# A two-helix binder against a DUF952 protein

A phenylalanine on a short helix lies at the center of this binding site, with other hydrophobic side chains around it and charged residues at the rim. The target is a DUF952 domain-containing protein from Actinomycetes, and the binder is a 64-residue miniprotein. All structures and binding outcomes here are computational predictions, and none has been measured.

Target sequence: MWHVTSTRNRASIQAHGLDWRRMGAAPGIAGSSVPEQEGCFLALSEFDSDFFVRMNNTDGPVDVWAVDGVDEGQLLESSEGFRYLPAVIPPERLRLVRKDLPPEPE

Starting binder: SRRERIVAKAERALRELAEEKIEQIERAARHGGISSEELERMIAELRRDMRRLARIILYFLQRD

Predicted structure:
Amino acid sequence: MWHVTSTRNRASIQAHGLDWRRMGAAPGIAGSSVPEQEGCFLALSEFDSDFFVRMNNTDGPVDVWAVDGVDEGQLLESSEGFRYLPAVIPPERLRLVRKDLPPEPE
Amino acid sequence: SRRERIVAKAERALRELAEEKIEQIERAARHGGISSEELERMIAELRRDMRRLARIILYFLQRD
Repeated sequence: MWHVTSTRNRASIQAHGLDWRRMGAAPGIAGSSVPEQEGCFLALSEFDSDFFVRMNNTDGPVDVWAVDGVDEGQLLESSEGFRYLPAVIPPERLRLVRKDLPPEPE
Repeated sequence: SRRERIVAKAERALRELAEEKIEQIERAARHGGISSEELERMIAELRRDMRRLARIILYFLQRD
């Protein structure tokens, strides 16, 4: 599974893992600040991950983190259809696999 | 509007990814060494991915 998020969150993720409360008020990749879910959005496939990278509506670049130890059965689904884990993911389960991906459309 | 721009970007992203996947499928079929089963599996996977992400886009279109 993968998490796509602003590069602004890289240091926090390295130090504390995926903790949605520590990553500031930054909305998700779609640029919406409301509604936000209490949890970590996850892409279930590389196809979905690439979609979220291209969908980047933040003011800067995004990173892609590989996430280990999460089972699809643990995920909830938001009203928008996004899959998320309602928990903090510790840094030892995270690998930075792509970084500084630009916000521009292909 | 901002919502219209987000939806347009999402639709373009999905279209471009689908086109790239279709090209991969076409290359695999032309080069040989891929079975009908493998080809059908690749097409089924693309169809599933398209449906999943299209639902997300439709939600953004309907949200207010």

The central phenylalanine is the target's F51, which forms a patch with F47, M55 and F82. The binder's first helix lays A10, A13, L14 and L17 on this patch and pairs E16 and E20 with the target's R54. Its second helix contributes L46, L53, I56 and F60, while its R52 and R55 pair with the target's D48 and E77. Each trial edits the binder and is compared with the baseline, the best design up to that point.

## The hydrophobic patch and its borders

Trial 1 changes F to W at position 60, and predicted affinity rises. The phenylalanine packs against the target's A30, M55 and F82. Tryptophan keeps A30 and F82, trading M55 for I29 and the central F51. Its larger ring probably fills the space between loop and helix better, although the binder's R2 loses a hydrogen bond to the target's G31 backbone. W60 joins the baseline.

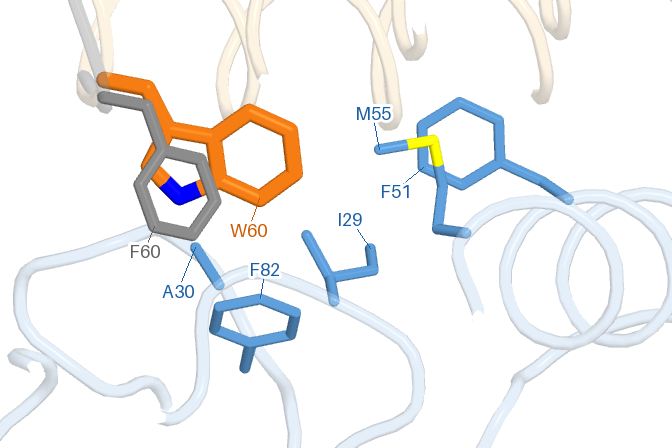
F to W at position 60, with the old side chain in gray, the new one in orange and the target's I29, A30, F51, M55 and F82 in blue. Only one of the repeated predictions is pictured each time, with dashes for its possible hydrogen bonds; only those that persist from model to model count as bonds in the text.

Trial 2, I to M at position 56, leaves predicted binding essentially unchanged. The flexible methionine retains isoleucine's contacts with the target's G81 and F82 and also reaches F52. Nearby, the binder's W60 gains a hydrogen bond to the target's E80 backbone. These additions bring no clear benefit, and the baseline keeps I56.

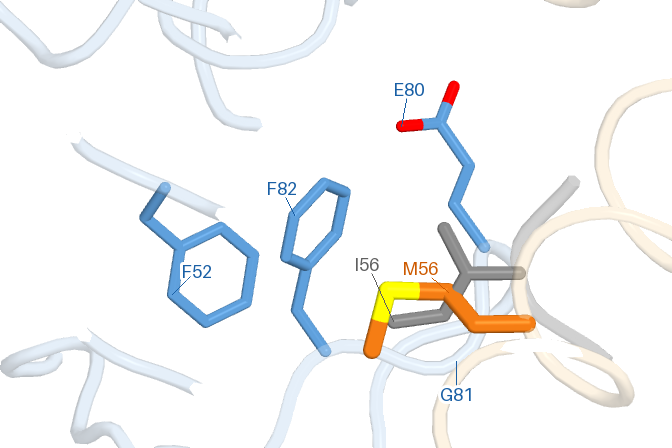
I to M at position 56, beside the target's F52, E80, G81 and F82.

Trial 3 combines A to I at position 10 with R to K at position 52, for a large predicted loss. Isoleucine touches the target's F51 and M55, as alanine does. Lysine keeps the salt bridge to the target's D48 but gives up L44, and the binder's L46, L53 and I56 also lose contacts. Crowding at position 10 or the missing guanidinium group at 52 could be responsible. Neither edit is kept.

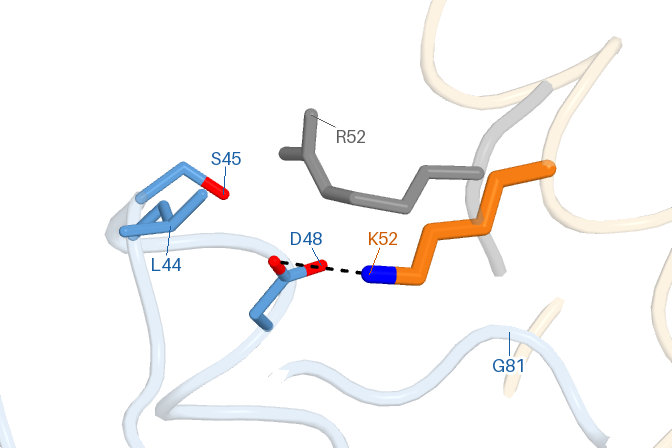
R to K at position 52, with the target's L44, S45, D48 and G81.

In trial 4, I to L at position 6, the modelled interface holds steady. The side chain moves from the target's A30 to M55, apparently exchanging one hydrophobic contact for another of similar worth. The baseline stands.

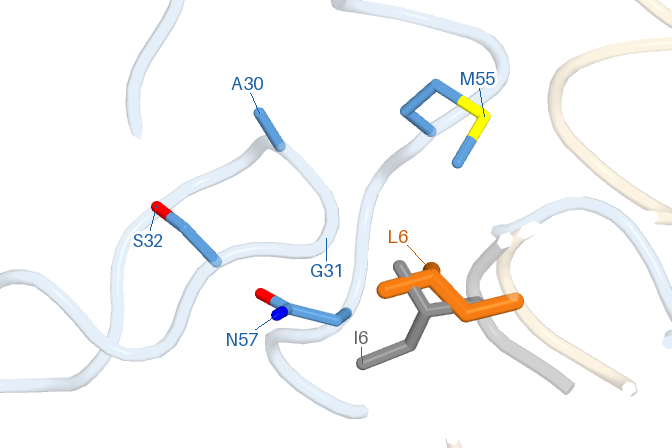
I to L at position 6, near the target's A30, G31, S32, M55 and N57.

Trial 5 makes two edits, L to I at position 14 and D to M at position 49, and the modelled interface deteriorates sharply. Isoleucine keeps the target's F51 but misses F47. Methionine removes a negative charge near the target's D48, which might seem helpful, but also removes a hydrogen bond to S45. The binder shifts, and its L46 and L53 lose F47 too. Poorer coverage of that ring is a plausible cause, and both edits are discarded.

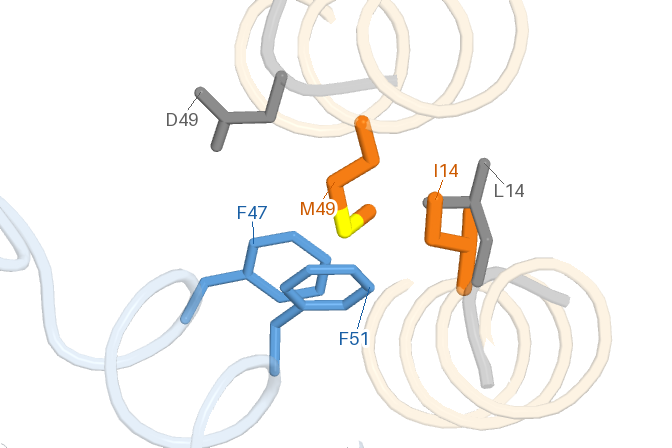
L to I at position 14 and D to M at position 49, by the target's F47 and F51, with the old binder laid onto the new pose.

With K to W at position 9 in trial 6, predicted affinity falls steeply. Lysine rests against the target's M55 and hydrogen-bonds to the N56 backbone, using both its carbon chain and its polar tip. The tryptophan design has no reliable pose, so a poor fit for the bulky ring is only an inference. K9 stays.

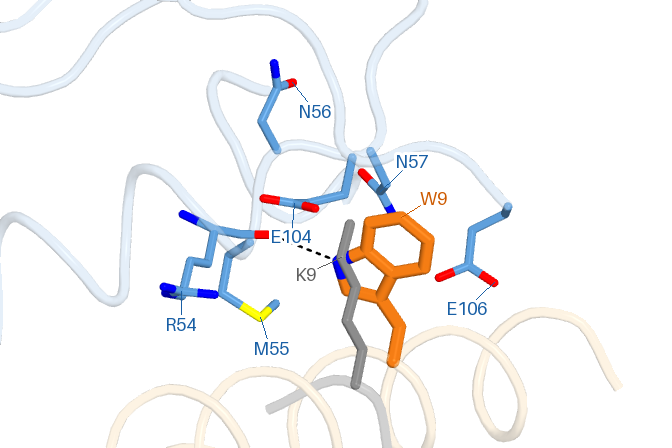
K to W at position 9, with the target's R54, M55, N56, N57, E104 and E106.

## R54 and the polar rim

Trial 7 changes E to I at position 20, and predicted binding is weaker. Glutamate forms a salt bridge with the target's R54, whereas isoleucine only grazes it. A branched hydrocarbon seems ill suited to this charged edge, and the edit is dropped.

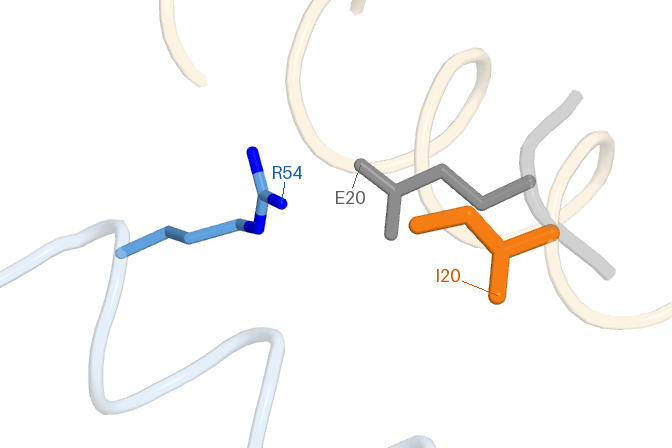
E to I at position 20, next to the target's R54.

Trial 8 pairs I to R at position 6 with I to M at position 56, and the modelled interaction gets stronger. Where isoleucine simply touches the target's A30, arginine hydrogen-bonds to the backbones of A30 and G31, lies against G31 and forms a salt bridge with E80. Methionine repeats its contacts from trial 2, where it made no clear difference alone. The gain therefore probably comes from arginine, whose guanidinium group can serve both the loop backbone and a carboxylate. Both edits enter the baseline.

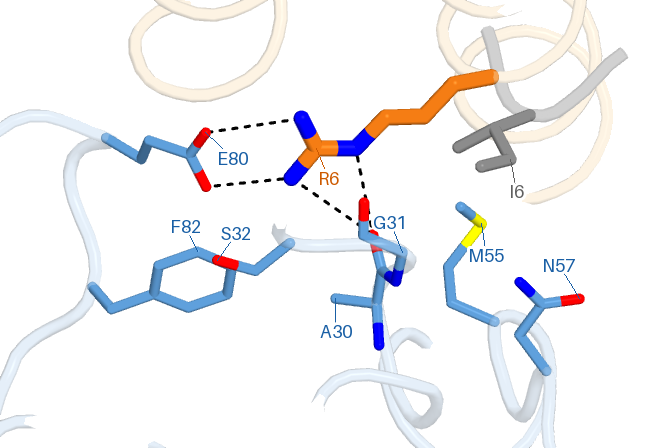
I to R at position 6, among the target's A30, G31, S32, M55, N57, E80 and F82.

Trial 9, E to Y at position 16 with L to I at position 46, gives much weaker predicted binding. In the baseline, E16 pairs with the target's R54 and L46 rests on F47. The edits remove a charge and reshape a hydrophobic side chain, but the model cannot place this binder dependably or show which matters more. Neither is retained.

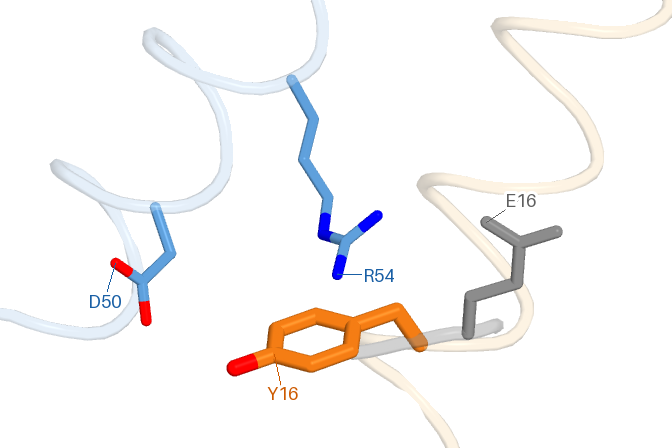
E to Y at position 16, near the target's D50 and R54.

Trial 10 changes E to Q at position 20, with little effect on predicted affinity. A hydrogen bond to the target's R54 replaces the salt bridge, suggesting that a neutral polar group with glutamate's reach is enough. The baseline keeps E20.

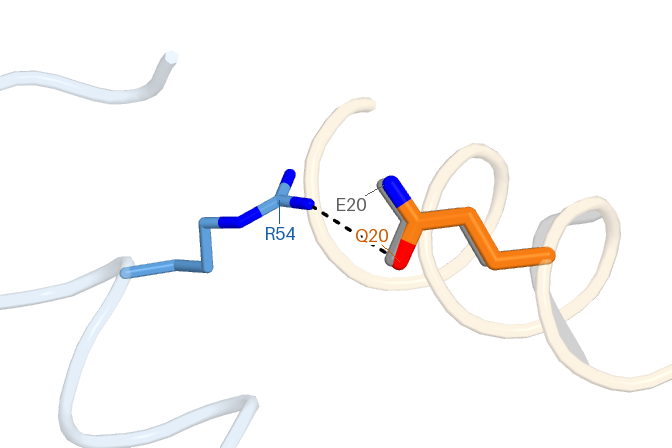
E to Q at position 20, beside the target's R54.

E to D at position 20, in trial 11, produces a large predicted loss. The salt bridge to the target's R54 survives, yet the binder's distant R6 loses G31 and E80, while its R5 picks up the target's E106. The shorter aspartate may reach R54 only by displacing the helix, though the contacts do not establish this. The edit is set aside.

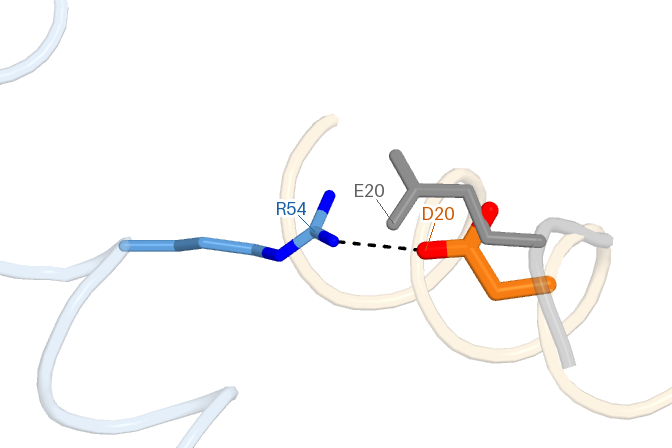
E to D at position 20, facing the target's R54.

In trial 12, R to K at position 52 and L to F at position 53, the modelled interaction gets far weaker. Lysine again holds the target's D48 but loses arginine's contact with L44, along with a hydrogen bond to S45. Phenylalanine keeps leucine's partners and adds the target's F82, while the binder's R6, A10 and L46 lose contacts. The ring may crowd the core, but lysine also features in the loss in trial 3 and could contribute. The baseline is unchanged.

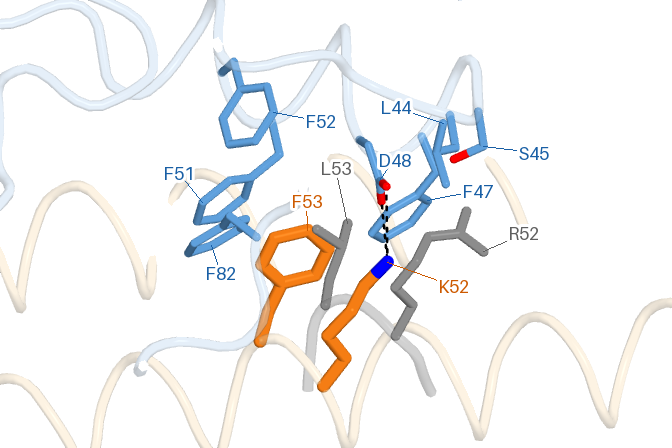
R to K at position 52 and L to F at position 53, with the target's L44, S45, F47, D48, F51, F52 and F82.

Trial 13 joins E to Y at position 16 with K to L at position 21, and predicted affinity drops heavily. Again no trustworthy pose emerges. The original K21 only brushes the target's F47, whereas E16 pairs with R54. Tyrosine, shared with trial 9, is thus the likelier cause, although it is not tested alone. Both edits are dropped.

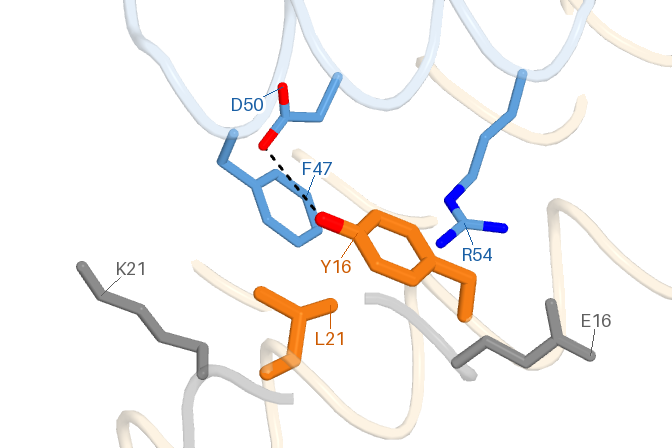
E to Y at position 16 and K to L at position 21, near the target's F47, D50 and R54.

Trial 14 combines E to Q at position 20 with R to K at position 55, and predicted binding stays level. Glutamine now scarcely meets the target's R54, and lysine has no stable partner in place of arginine's bridge to E77. The two original salt bridges appear dispensable, though a new one between the binder's R63 and the target's E80 may compensate. The baseline stands.

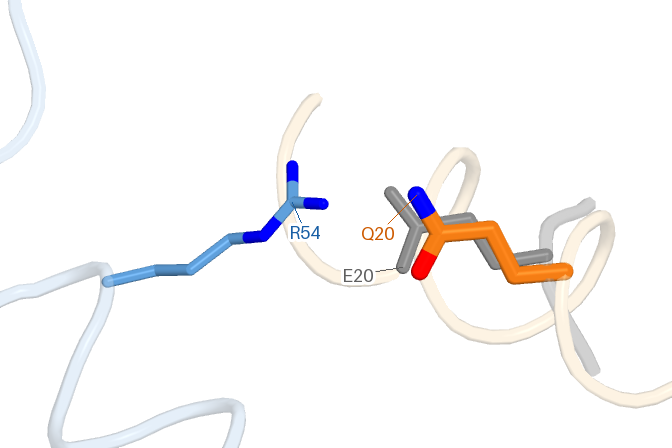
E to Q at position 20, shown with the target's R54.

## The E80 loop and the neighboring core

Trial 15 changes Y to L at position 59, and the modelled interface improves. Tyrosine lies against the target's E80 and G81, while leucine touches only E80. The contacts do not explain the gain, though the smaller, helix-favoring leucine may sit more easily beside the loop. L59 is carried forward.

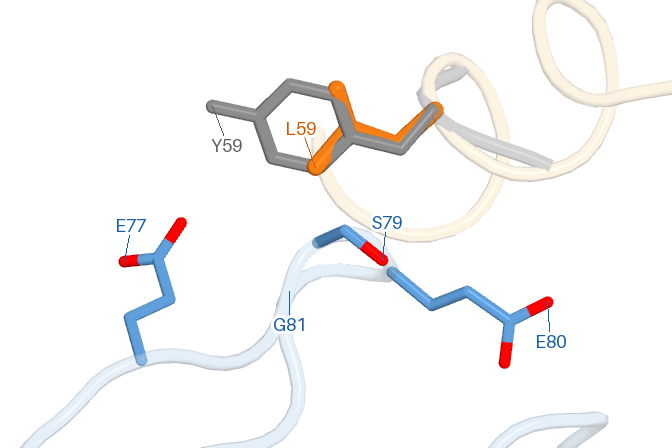
Y to L at position 59, beside the target's E77, S79, E80 and G81.

Trial 16, D to W at position 49 with M to Q at position 56, brings a steep predicted loss. Tryptophan touches the target's S45 and F47 but lacks aspartate's hydrogen bond to S45. Glutamine bonds to the target's G81 backbone and leaves F52, putting a polar group beside F82. The binder's R52 also loses L44 and S45, and its R6 loses E80. Either edit could be unsettling this arrangement, and neither is kept.

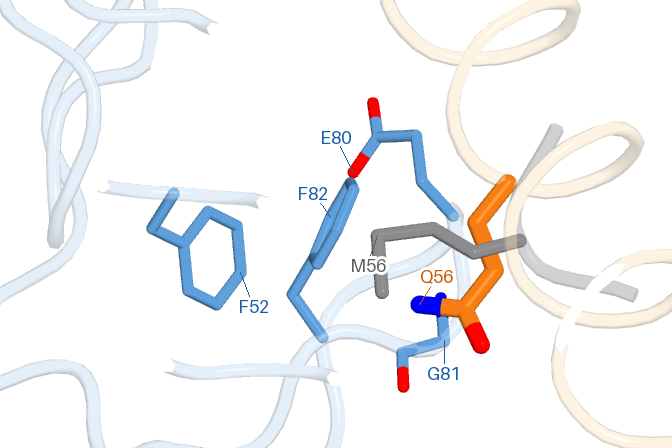
M to Q at position 56, with the target's F52, E80, G81 and F82.

Trial 17 makes R to K at position 55 and W to Q at position 60, and predicted binding is much weaker. Lysine again fails to hold the target's E77. Glutamine touches only E80, giving up tryptophan's backbone hydrogen bond there and its packing against A30, F51, M55 and F82. The binder's R6 loses its salt bridge as well. Since K55 is tolerated in trial 14, the missing ring is the probable cause. The baseline keeps R55 and W60.

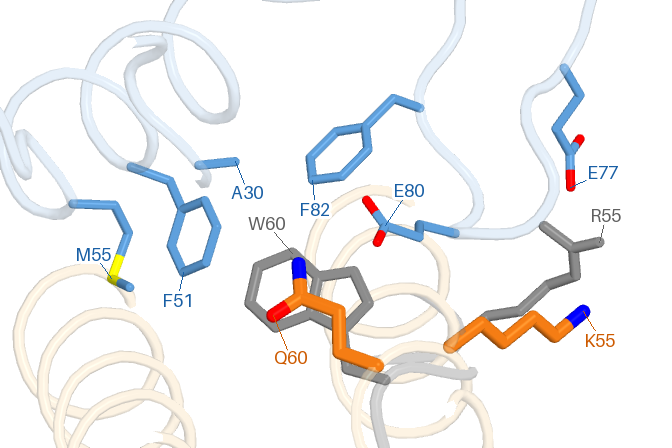
R to K at position 55 and W to Q at position 60, with the target's A30, F51, M55, E77, E80 and F82.

A to V at position 13, in trial 18, leaves the modelled interaction about as strong as before. Valine keeps the target's F51 and R54 and adds M55, but the binder's K9 loses its hydrogen bond to the N56 backbone. The effects may cancel, and A13 remains.

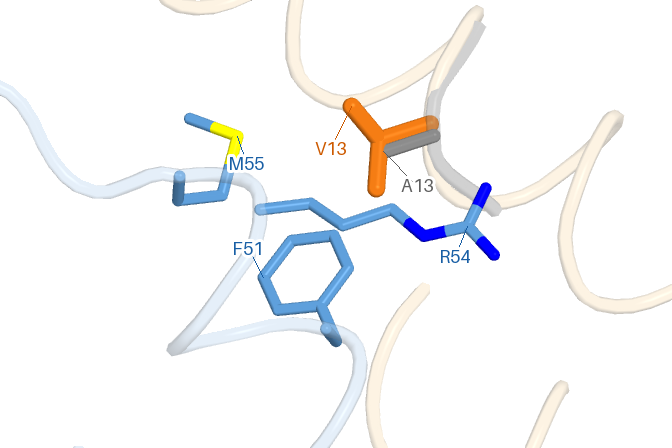
A to V at position 13, against the target's F51, R54 and M55.

In trial 19, E to D at position 20 and L to R at position 53, predicted affinity falls. Aspartate still pairs with the target's R54, and the binder's R6 again loses its bond to G31. Arginine forms a salt bridge with the target's D48 and keeps F51, but leaves F47. D20 alone gives a larger loss on the earlier baseline, so this result cannot be blamed on R53. Neither edit is adopted.

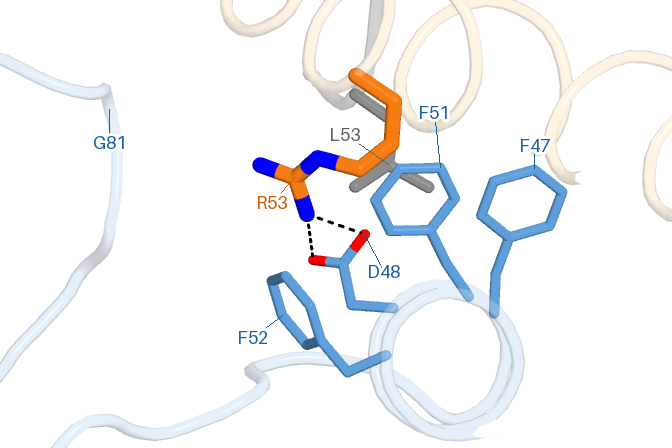
L to R at position 53, among the target's F47, D48, F51, F52 and G81.

## What this target wants from a binder

The best design is the one from trial 15, which differs from the start at R6, M56, L59 and W60. It has a confidently modelled interface and much stronger predicted binding.

Final binder: SRRERRVAKAERALRELAEEKIEQIERAARHGGISSEELERMIAELRRDMRRLARMILLWLQRD

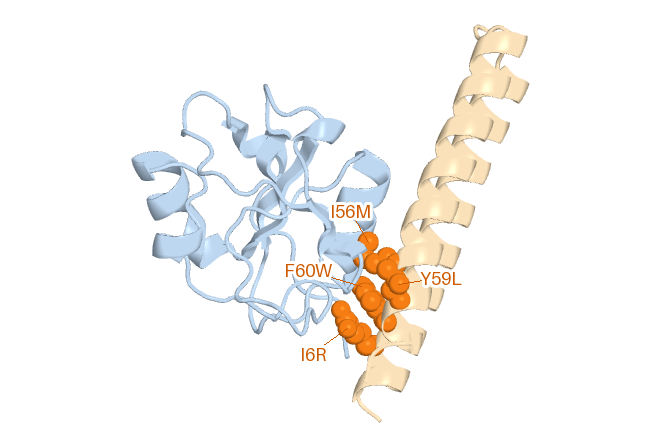
The whole final complex, with the target in pale blue, the binder in pale orange and the side chains that differ from the start as orange spheres.

The predictions favor a close hydrophobic fit over the target's F47, F51, M55 and F82. On the binder, this means tryptophan at 60, methionine or isoleucine at 56, leucines at 14, 17, 46 and 53, and small residues at 10 and 13, with valine tolerated at 13. Leucine is preferred to tyrosine at 59.

At the rim, they favor polar side chains with the right reach: arginine at 6 for the target's A30, G31 and E80, lysine at 9 for M55 and N56, and glutamate or glutamine at 20 near R54. The binder's E16, D49 and R52 also look worth keeping, although that evidence comes only from paired edits.

The predictions argue against tryptophan at 9, isoleucine or aspartate at 20, and probably tyrosine at 16 and glutamine at 60. An added contact or a preserved salt bridge does not by itself secure a predicted gain, so each edit is best judged by what happens across the whole interface.